User: The target is a DUF6922 domain-containing protein from Candidatus Gottesmanbacteria.

Target sequence: MENAKLPTSLPREFYRYFWDVNAEKLNPAEHPKYVINRLMNIGNVPSIRWMRQSFSQELIVETVKTVRDFSSTTAMFWAHFYHIPREEVTCMQEPYLSMRRKFWHD

Starting nanobody, numbered sequentially rather than by an antibody scheme: QVQLQESGGGLVQAGGSLRLSCAASGRTSGLYAMGWFRQAPGKEREFVATVSLEYGLTVYADFVKGRFTLSRDNAKNMVYLQMNSLKPEDTAVYYCGASNGPPTGPPVRYFQYWGQGTQVTVSS

All complexes here are modelled, so every binding outcome is a prediction, not a measurement.

What does mutating the binder's serine 29 to tyrosine do?

Reply: It is predicted to be advantageous, and this candidate becomes the incumbent. Ser29, in CDR1, made a backbone hydrogen bond to the target's Arg68, whereas Tyr29 rests against the target's Pro95. Aromatic rings stack well on proline, which may outweigh two losses elsewhere: the binder's Pro102 leaves the target's Asp69, and its Pro103 leaves the target's Arg38.

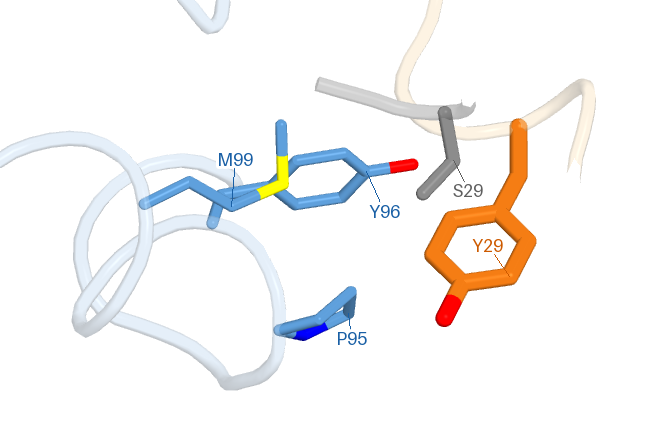
Serine 29 to tyrosine, with the old side chain in gray, the new one in orange and the target's Pro95, Tyr96 and Met99 in blue. These views use one predicted model apiece and draw its polar contacts as dashes; a bond that most other predictions lack is treated as absent in the text.

User: What about tyrosine 55 to leucine, in CDR2?

Reply: Predicted affinity falls. Tyr55 lay against the target's Lys33, Tyr34, Asn37 and Val67 and hydrogen-bonded to Asn37. With leucine, the binder cannot be placed reliably. Leucine is hydrophobic but has neither the flat ring nor the hydroxyl, so greasiness alone seems insufficient here.

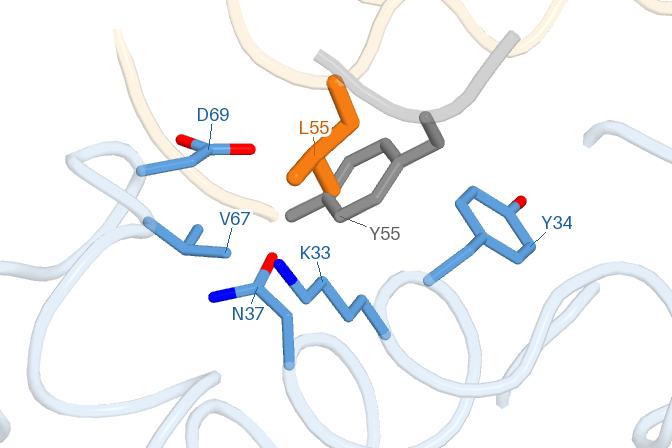
Tyrosine 55 to leucine, with the target's Lys33, Tyr34, Asn37 and Val67.

User: And its neighbour, glutamate 54 to glutamine?

Reply: This candidate is predicted to bind far worse. Glu54 touched the target's Val67 and held its Arg68 through both a salt bridge and a hydrogen bond to the backbone. The glutamine version has no dependable binding mode. Since glutamine keeps the size but drops the charge, the salt bridge is probably what matters.

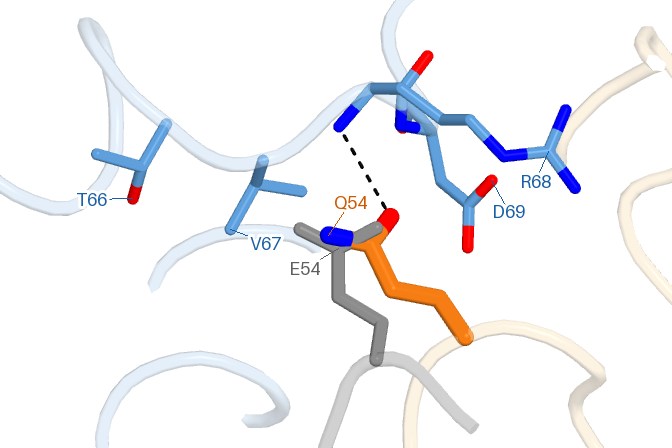
Glutamate 54 to glutamine, near the target's Val67, Arg68 and Asp69.

User: In CDR3, how does proline 103 to leucine fare?

Reply: Predicted binding is weaker. Pro103 sat against the target's Asp20, and with leucine the docking becomes uncertain. A branched aliphatic side chain may fit poorly beside that charged residue while giving up proline's rigidity.

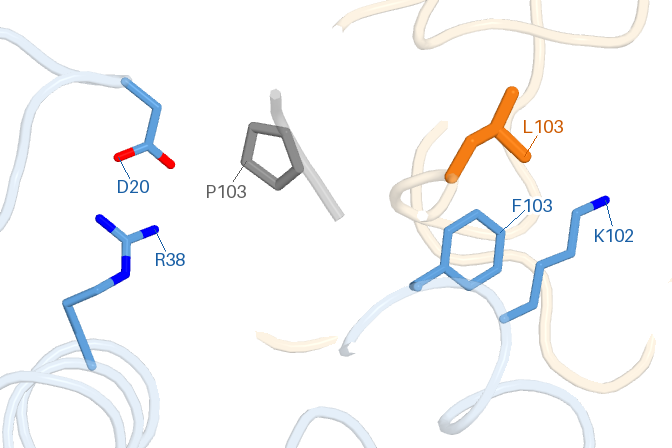
Proline 103 to leucine, overlaid on the earlier design's pose, with the target's Asp20, Arg38 and Phe103.

User: Suppose tyrosine 55 to glutamate is combined with asparagine 100 to aspartate.

Reply: Predicted affinity is much lower, and no convincing complex emerges. Tyr55 had bridged the target's Lys33, Tyr34, Asn37 and Val67, while Asn100 in CDR3 touched the target's Phe103. Both mutations bring negative charge to partly nonpolar surfaces, where shedding water is likely costly, but their effects cannot be separated.

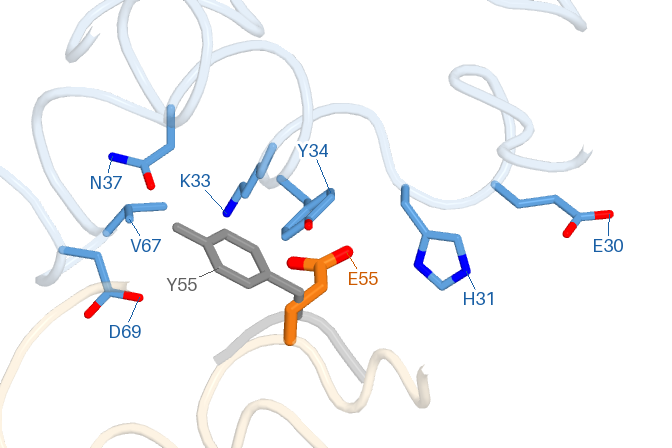
Tyrosine 55 to glutamate, among the target's Lys33, Tyr34, Asn37 and Val67.

User: What happens with proline 103 to tyrosine?

Reply: Predicted affinity rises, making this the incumbent. Where proline met only the target's Asp20, Tyr103 also reaches Trp19 and Arg38. The binder's Thr104 gains a backbone hydrogen bond to the target's Asp20, and its Tyr110 a hydrogen bond to the target's Trp19. A flat ring with a polar tip plausibly suits this aromatic and charged patch better than leucine did.

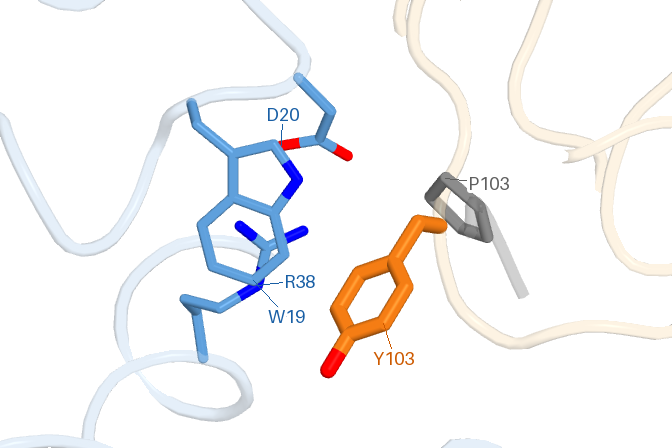
Proline 103 to tyrosine, with the target's Trp19, Asp20 and Arg38.

User: How about leucine 31 to isoleucine, in CDR1?

Reply: The mutation is predicted to be tolerated, without real gain, so the incumbent stays. Either residue hydrogen-bonds to the target's Arg68 through its own backbone, which likely explains why side-chain branching matters little. The binder's Pro102 also regains contact with the target's Asp69, to no evident benefit.

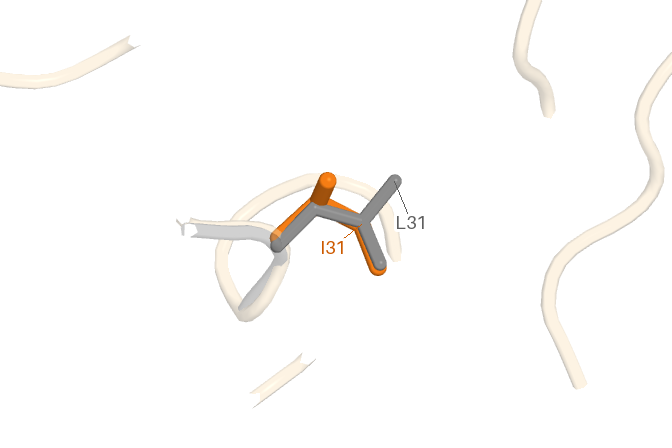
Leucine 31 to isoleucine, with no target residue near enough to be drawn.

User: What comes of serine 52 to leucine together with threonine 104 to isoleucine?

Reply: The pair is predicted to bind better, and both mutations join the incumbent. Ser52 in CDR2 had no lasting contact, but Leu52 leans on the target's Tyr34. In CDR3, Ile104 trades threonine's backbone hydrogen bond to the target's Asp20 for contact with Trp19. Each puts a hydrophobic side chain against an aromatic ring, though this candidate alone cannot apportion the credit.

Other contacts shift too. The binder's Tyr29 reaches the target's Tyr96, and its Tyr32 hydrogen-bonds to the target's Asp20 and Arg38. Meanwhile the binder's Tyr103 stops packing against the target's Trp19 and Arg38, and its Tyr110 loses the bond to Trp19.

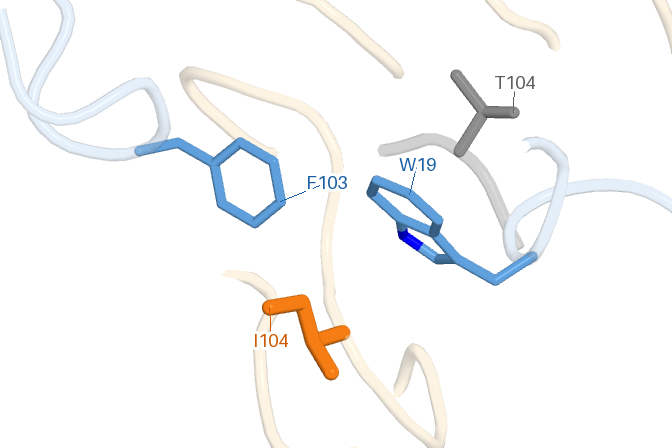
Threonine 104 to isoleucine, with the old binder overlaid on the new pose beside the target's Trp19 and Phe103.

User: What if two positions revert, tyrosine 103 to proline and isoleucine 104 to threonine?

Reply: Predicted affinity is about the same, and the incumbent keeps Tyr103 and Ile104. Like tyrosine, Pro103 contacts the target's Asp20 and makes a backbone hydrogen bond to Trp19, though the bond to Asp20's backbone goes. Thr104 only grazes the target's Trp19. This candidate differs from the earlier Tyr29 incumbent only by Leu52, which suggests that leucine is a real contributor and that the two CDR3 mutations add little once it is present.

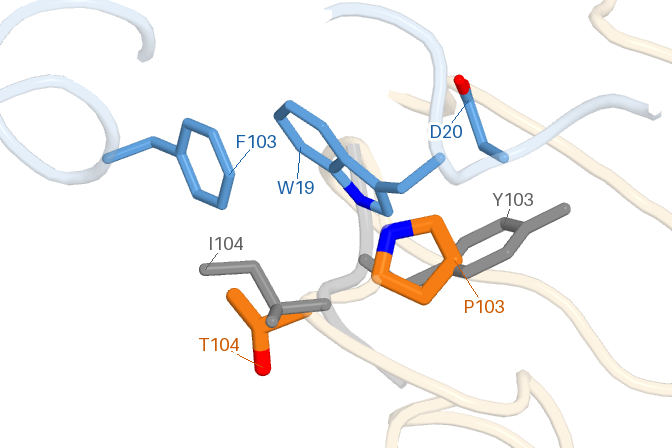
Tyrosine 103 to proline and isoleucine 104 to threonine, with the target's Trp19, Asp20 and Phe103.

User: And proline 102 to tyrosine, in the same loop?

Reply: It is predicted to be severely damaging. Pro102 nestled against the target's Asp69, Phe103 and Trp104. Tyrosine keeps Asp69 and Trp104, adds Trp19, Arg38 and Asn41, and hydrogen-bonds to Asn41, but it leaves the target's Phe103. The binder's Tyr103 also stops packing against the target's Asp20. The extra contacts do not account for the result; perhaps proline's compact ring holds the loop in a shape that fits.

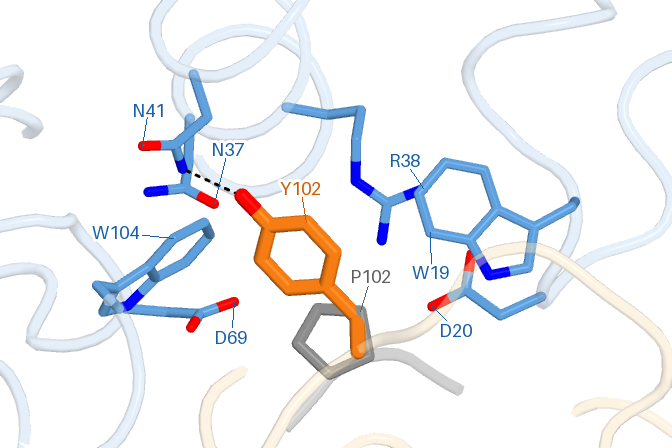
Proline 102 to tyrosine, with the target's Trp19, Arg38, Asn41, Asp69 and Trp104.

User: In CDR2, what does leucine 57 to glutamine do?

Reply: Predicted binding is far weaker. Leu57 tucked against the target's Val21, His31 and Tyr34, and the glutamine candidate has no trustworthy placement. That largely nonpolar patch probably offers an amide little to replace its hydrogen bonds with water.

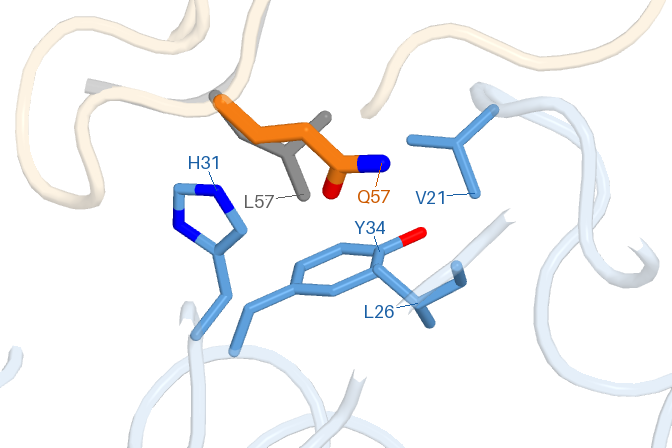
Leucine 57 to glutamine, overlaid on the earlier design's pose, with the target's Val21, Leu26, His31 and Tyr34.

User: And leucine 57 to aspartate?

Reply: Predicted affinity drops sharply, and the binding mode is again unresolved. Aspartate resembles leucine in outline, but would bury a charge against the target's Val21, His31 and Tyr34. Together with glutamine, this suggests that the site needs hydrophobicity as well as shape.

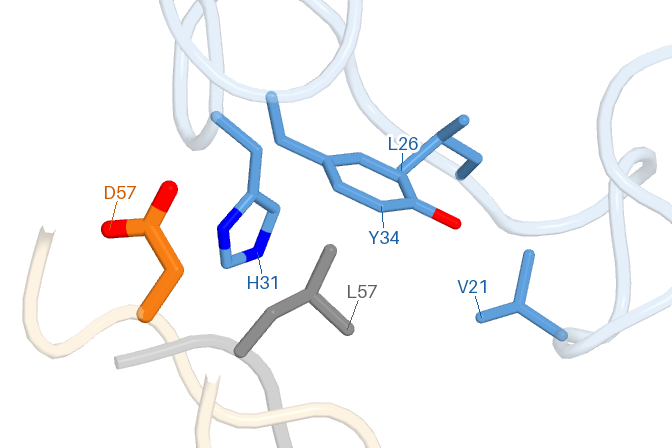
Leucine 57 to aspartate, beside the target's Val21, Leu26, His31 and Tyr34.

User: How does tyrosine 55 to methionine compare with the incumbent?

Reply: It is predicted to bind much worse. In this incumbent, Tyr55 covers the target's Lys33, Tyr34 and Val67, hydrogen-bonds to Asn37, and bonds to His31 through its own backbone. Methionine yields no credible arrangement. Like leucine, it lacks the ring and hydroxyl that this site appears to use.

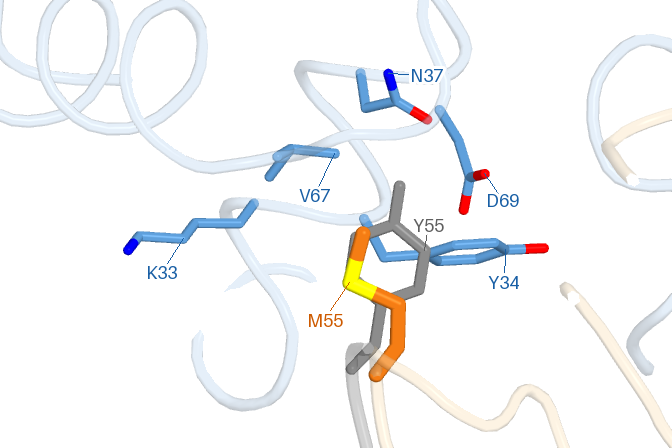
Tyrosine 55 to methionine, with the target's Lys33, Tyr34, Asn37 and Val67.

User: What about tyrosine 55 to threonine plus tyrosine 103 to histidine?

Reply: Predicted affinity is far lower, with the binder's position left in doubt. Threonine has a hydroxyl but is probably too short to span the target's Lys33, Tyr34, Asn37 and Val67. Histidine puts a smaller ring where Tyr103 engaged the target's Trp19 and Asp20. Earlier results make losing Tyr55 a plausible cause, but histidine's share is unknown.

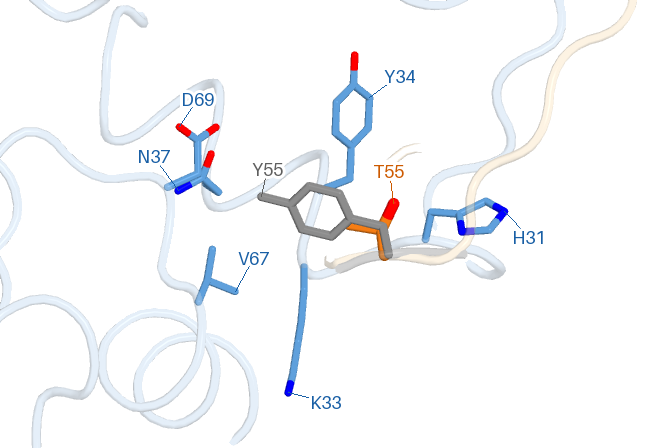
Tyrosine 55 to threonine, overlaid on the earlier design's pose, with the target's His31, Lys33, Tyr34, Asn37 and Val67.

User: And tyrosine 55 to serine with proline 102 to glutamate?

Reply: The combination is predicted to be highly damaging, and the model settles on no clear complex. Serine would leave the surface around the target's Tyr34 and Val67 uncovered. Glutamate replaces the proline that met the target's Asp69, Phe103 and Trp104, and might be repelled by Asp69. Either mutation could be responsible, or both.

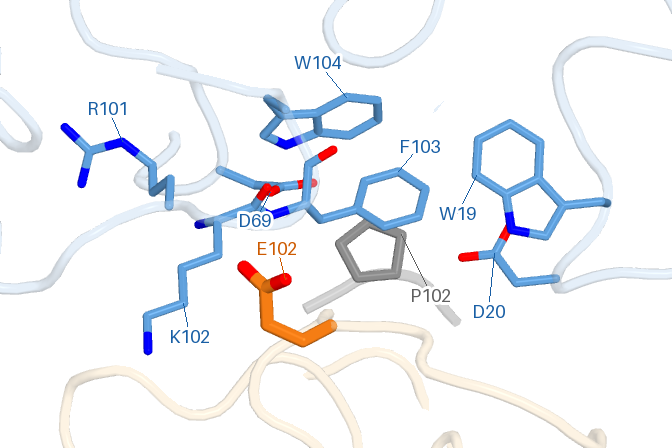
Proline 102 to glutamate, overlaid on the earlier design's pose, with the target's Asp69, Phe103 and Trp104.

User: What is the outcome of leucine 57 to histidine with tyrosine 103 to arginine?

Reply: This candidate is predicted to bind far worse, and its docking is unreliable. Histidine brings polarity to leucine's seat on the target's Val21, His31 and Tyr34. Arginine could in principle pair with the target's Asp20, which Tyr103 touched, but the target's Arg38 is also nearby. The result fits a hydrophobic preference at binder position 57 without isolating it.

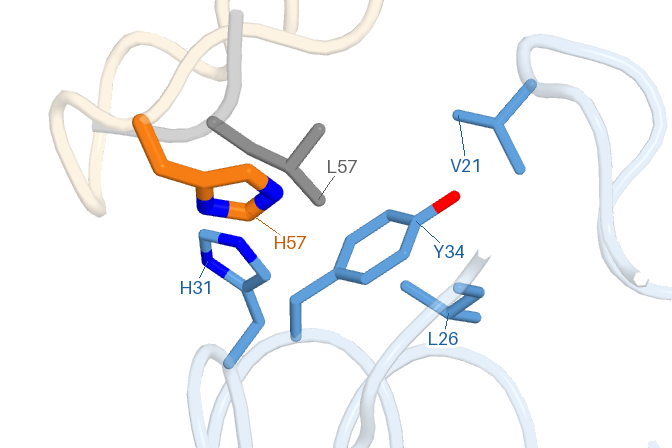
Leucine 57 to histidine, with the target's Val21, Leu26, His31 and Tyr34.

User: What does glycine 56 to lysine do?

Reply: Predicted affinity falls, so the incumbent stands. Both residues merely brush the target's His31, leaving the loss unexplained by contacts. Glycine can adopt backbone angles that strain other residues, and may help CDR2 turn between the binder's Tyr55 and Leu57.

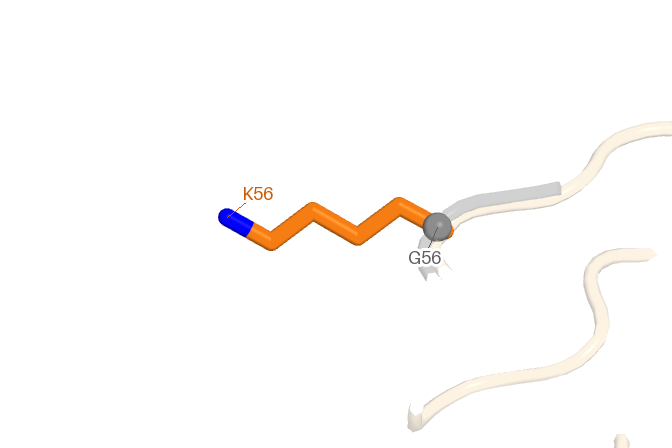
Glycine 56 to lysine, with no target residue close enough to appear.

User: Which design is best overall?

Reply: It is the incumbent carrying serine 29 to tyrosine, serine 52 to leucine, proline 103 to tyrosine and threonine 104 to isoleucine. Its predicted binding is far stronger than the starting nanobody's, although confidence in the modelled interface is only moderate.

Final sequence: QVQLQESGGGLVQAGGSLRLSCAASGRTYGLYAMGWFRQAPGKEREFVATVLLEYGLTVYADFVKGRFTLSRDNAKNMVYLQMNSLKPEDTAVYYCGASNGPYIGPPVRYFQYWGQGTQVTVSS

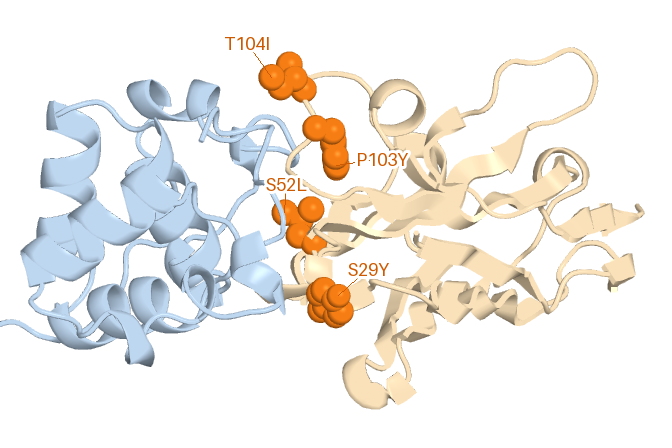
The final complex, with the target in pale blue, the binder in pale orange and side chains that differ from the start as orange spheres.

User: What does this target want from a binder?

Reply: The predictions favor a CDR2 with a negative charge at 54 for the target's Arg68, tyrosine at 55 across the target's Lys33, Tyr34, Asn37 and Val67, and glycine at 56. They also favor leucines at 52 and 57, against the target's Tyr34 and, for 57, its Val21 and His31.

In CDR1, they favor tyrosine at 29, over the target's Pro95, Tyr96 and Met99. In CDR3, they favor a compact proline at 102 against the target's Phe103 and Trp104. Near the target's Trp19 and Asp20 there is more freedom, with tyrosine and isoleucine at binder positions 103 and 104 faring about as well as proline and threonine.

They argue against neutralizing the binder's Glu54, replacing its Tyr55, making 57 polar, adding bulk at 102, or placing lysine at 56 or leucine at 103.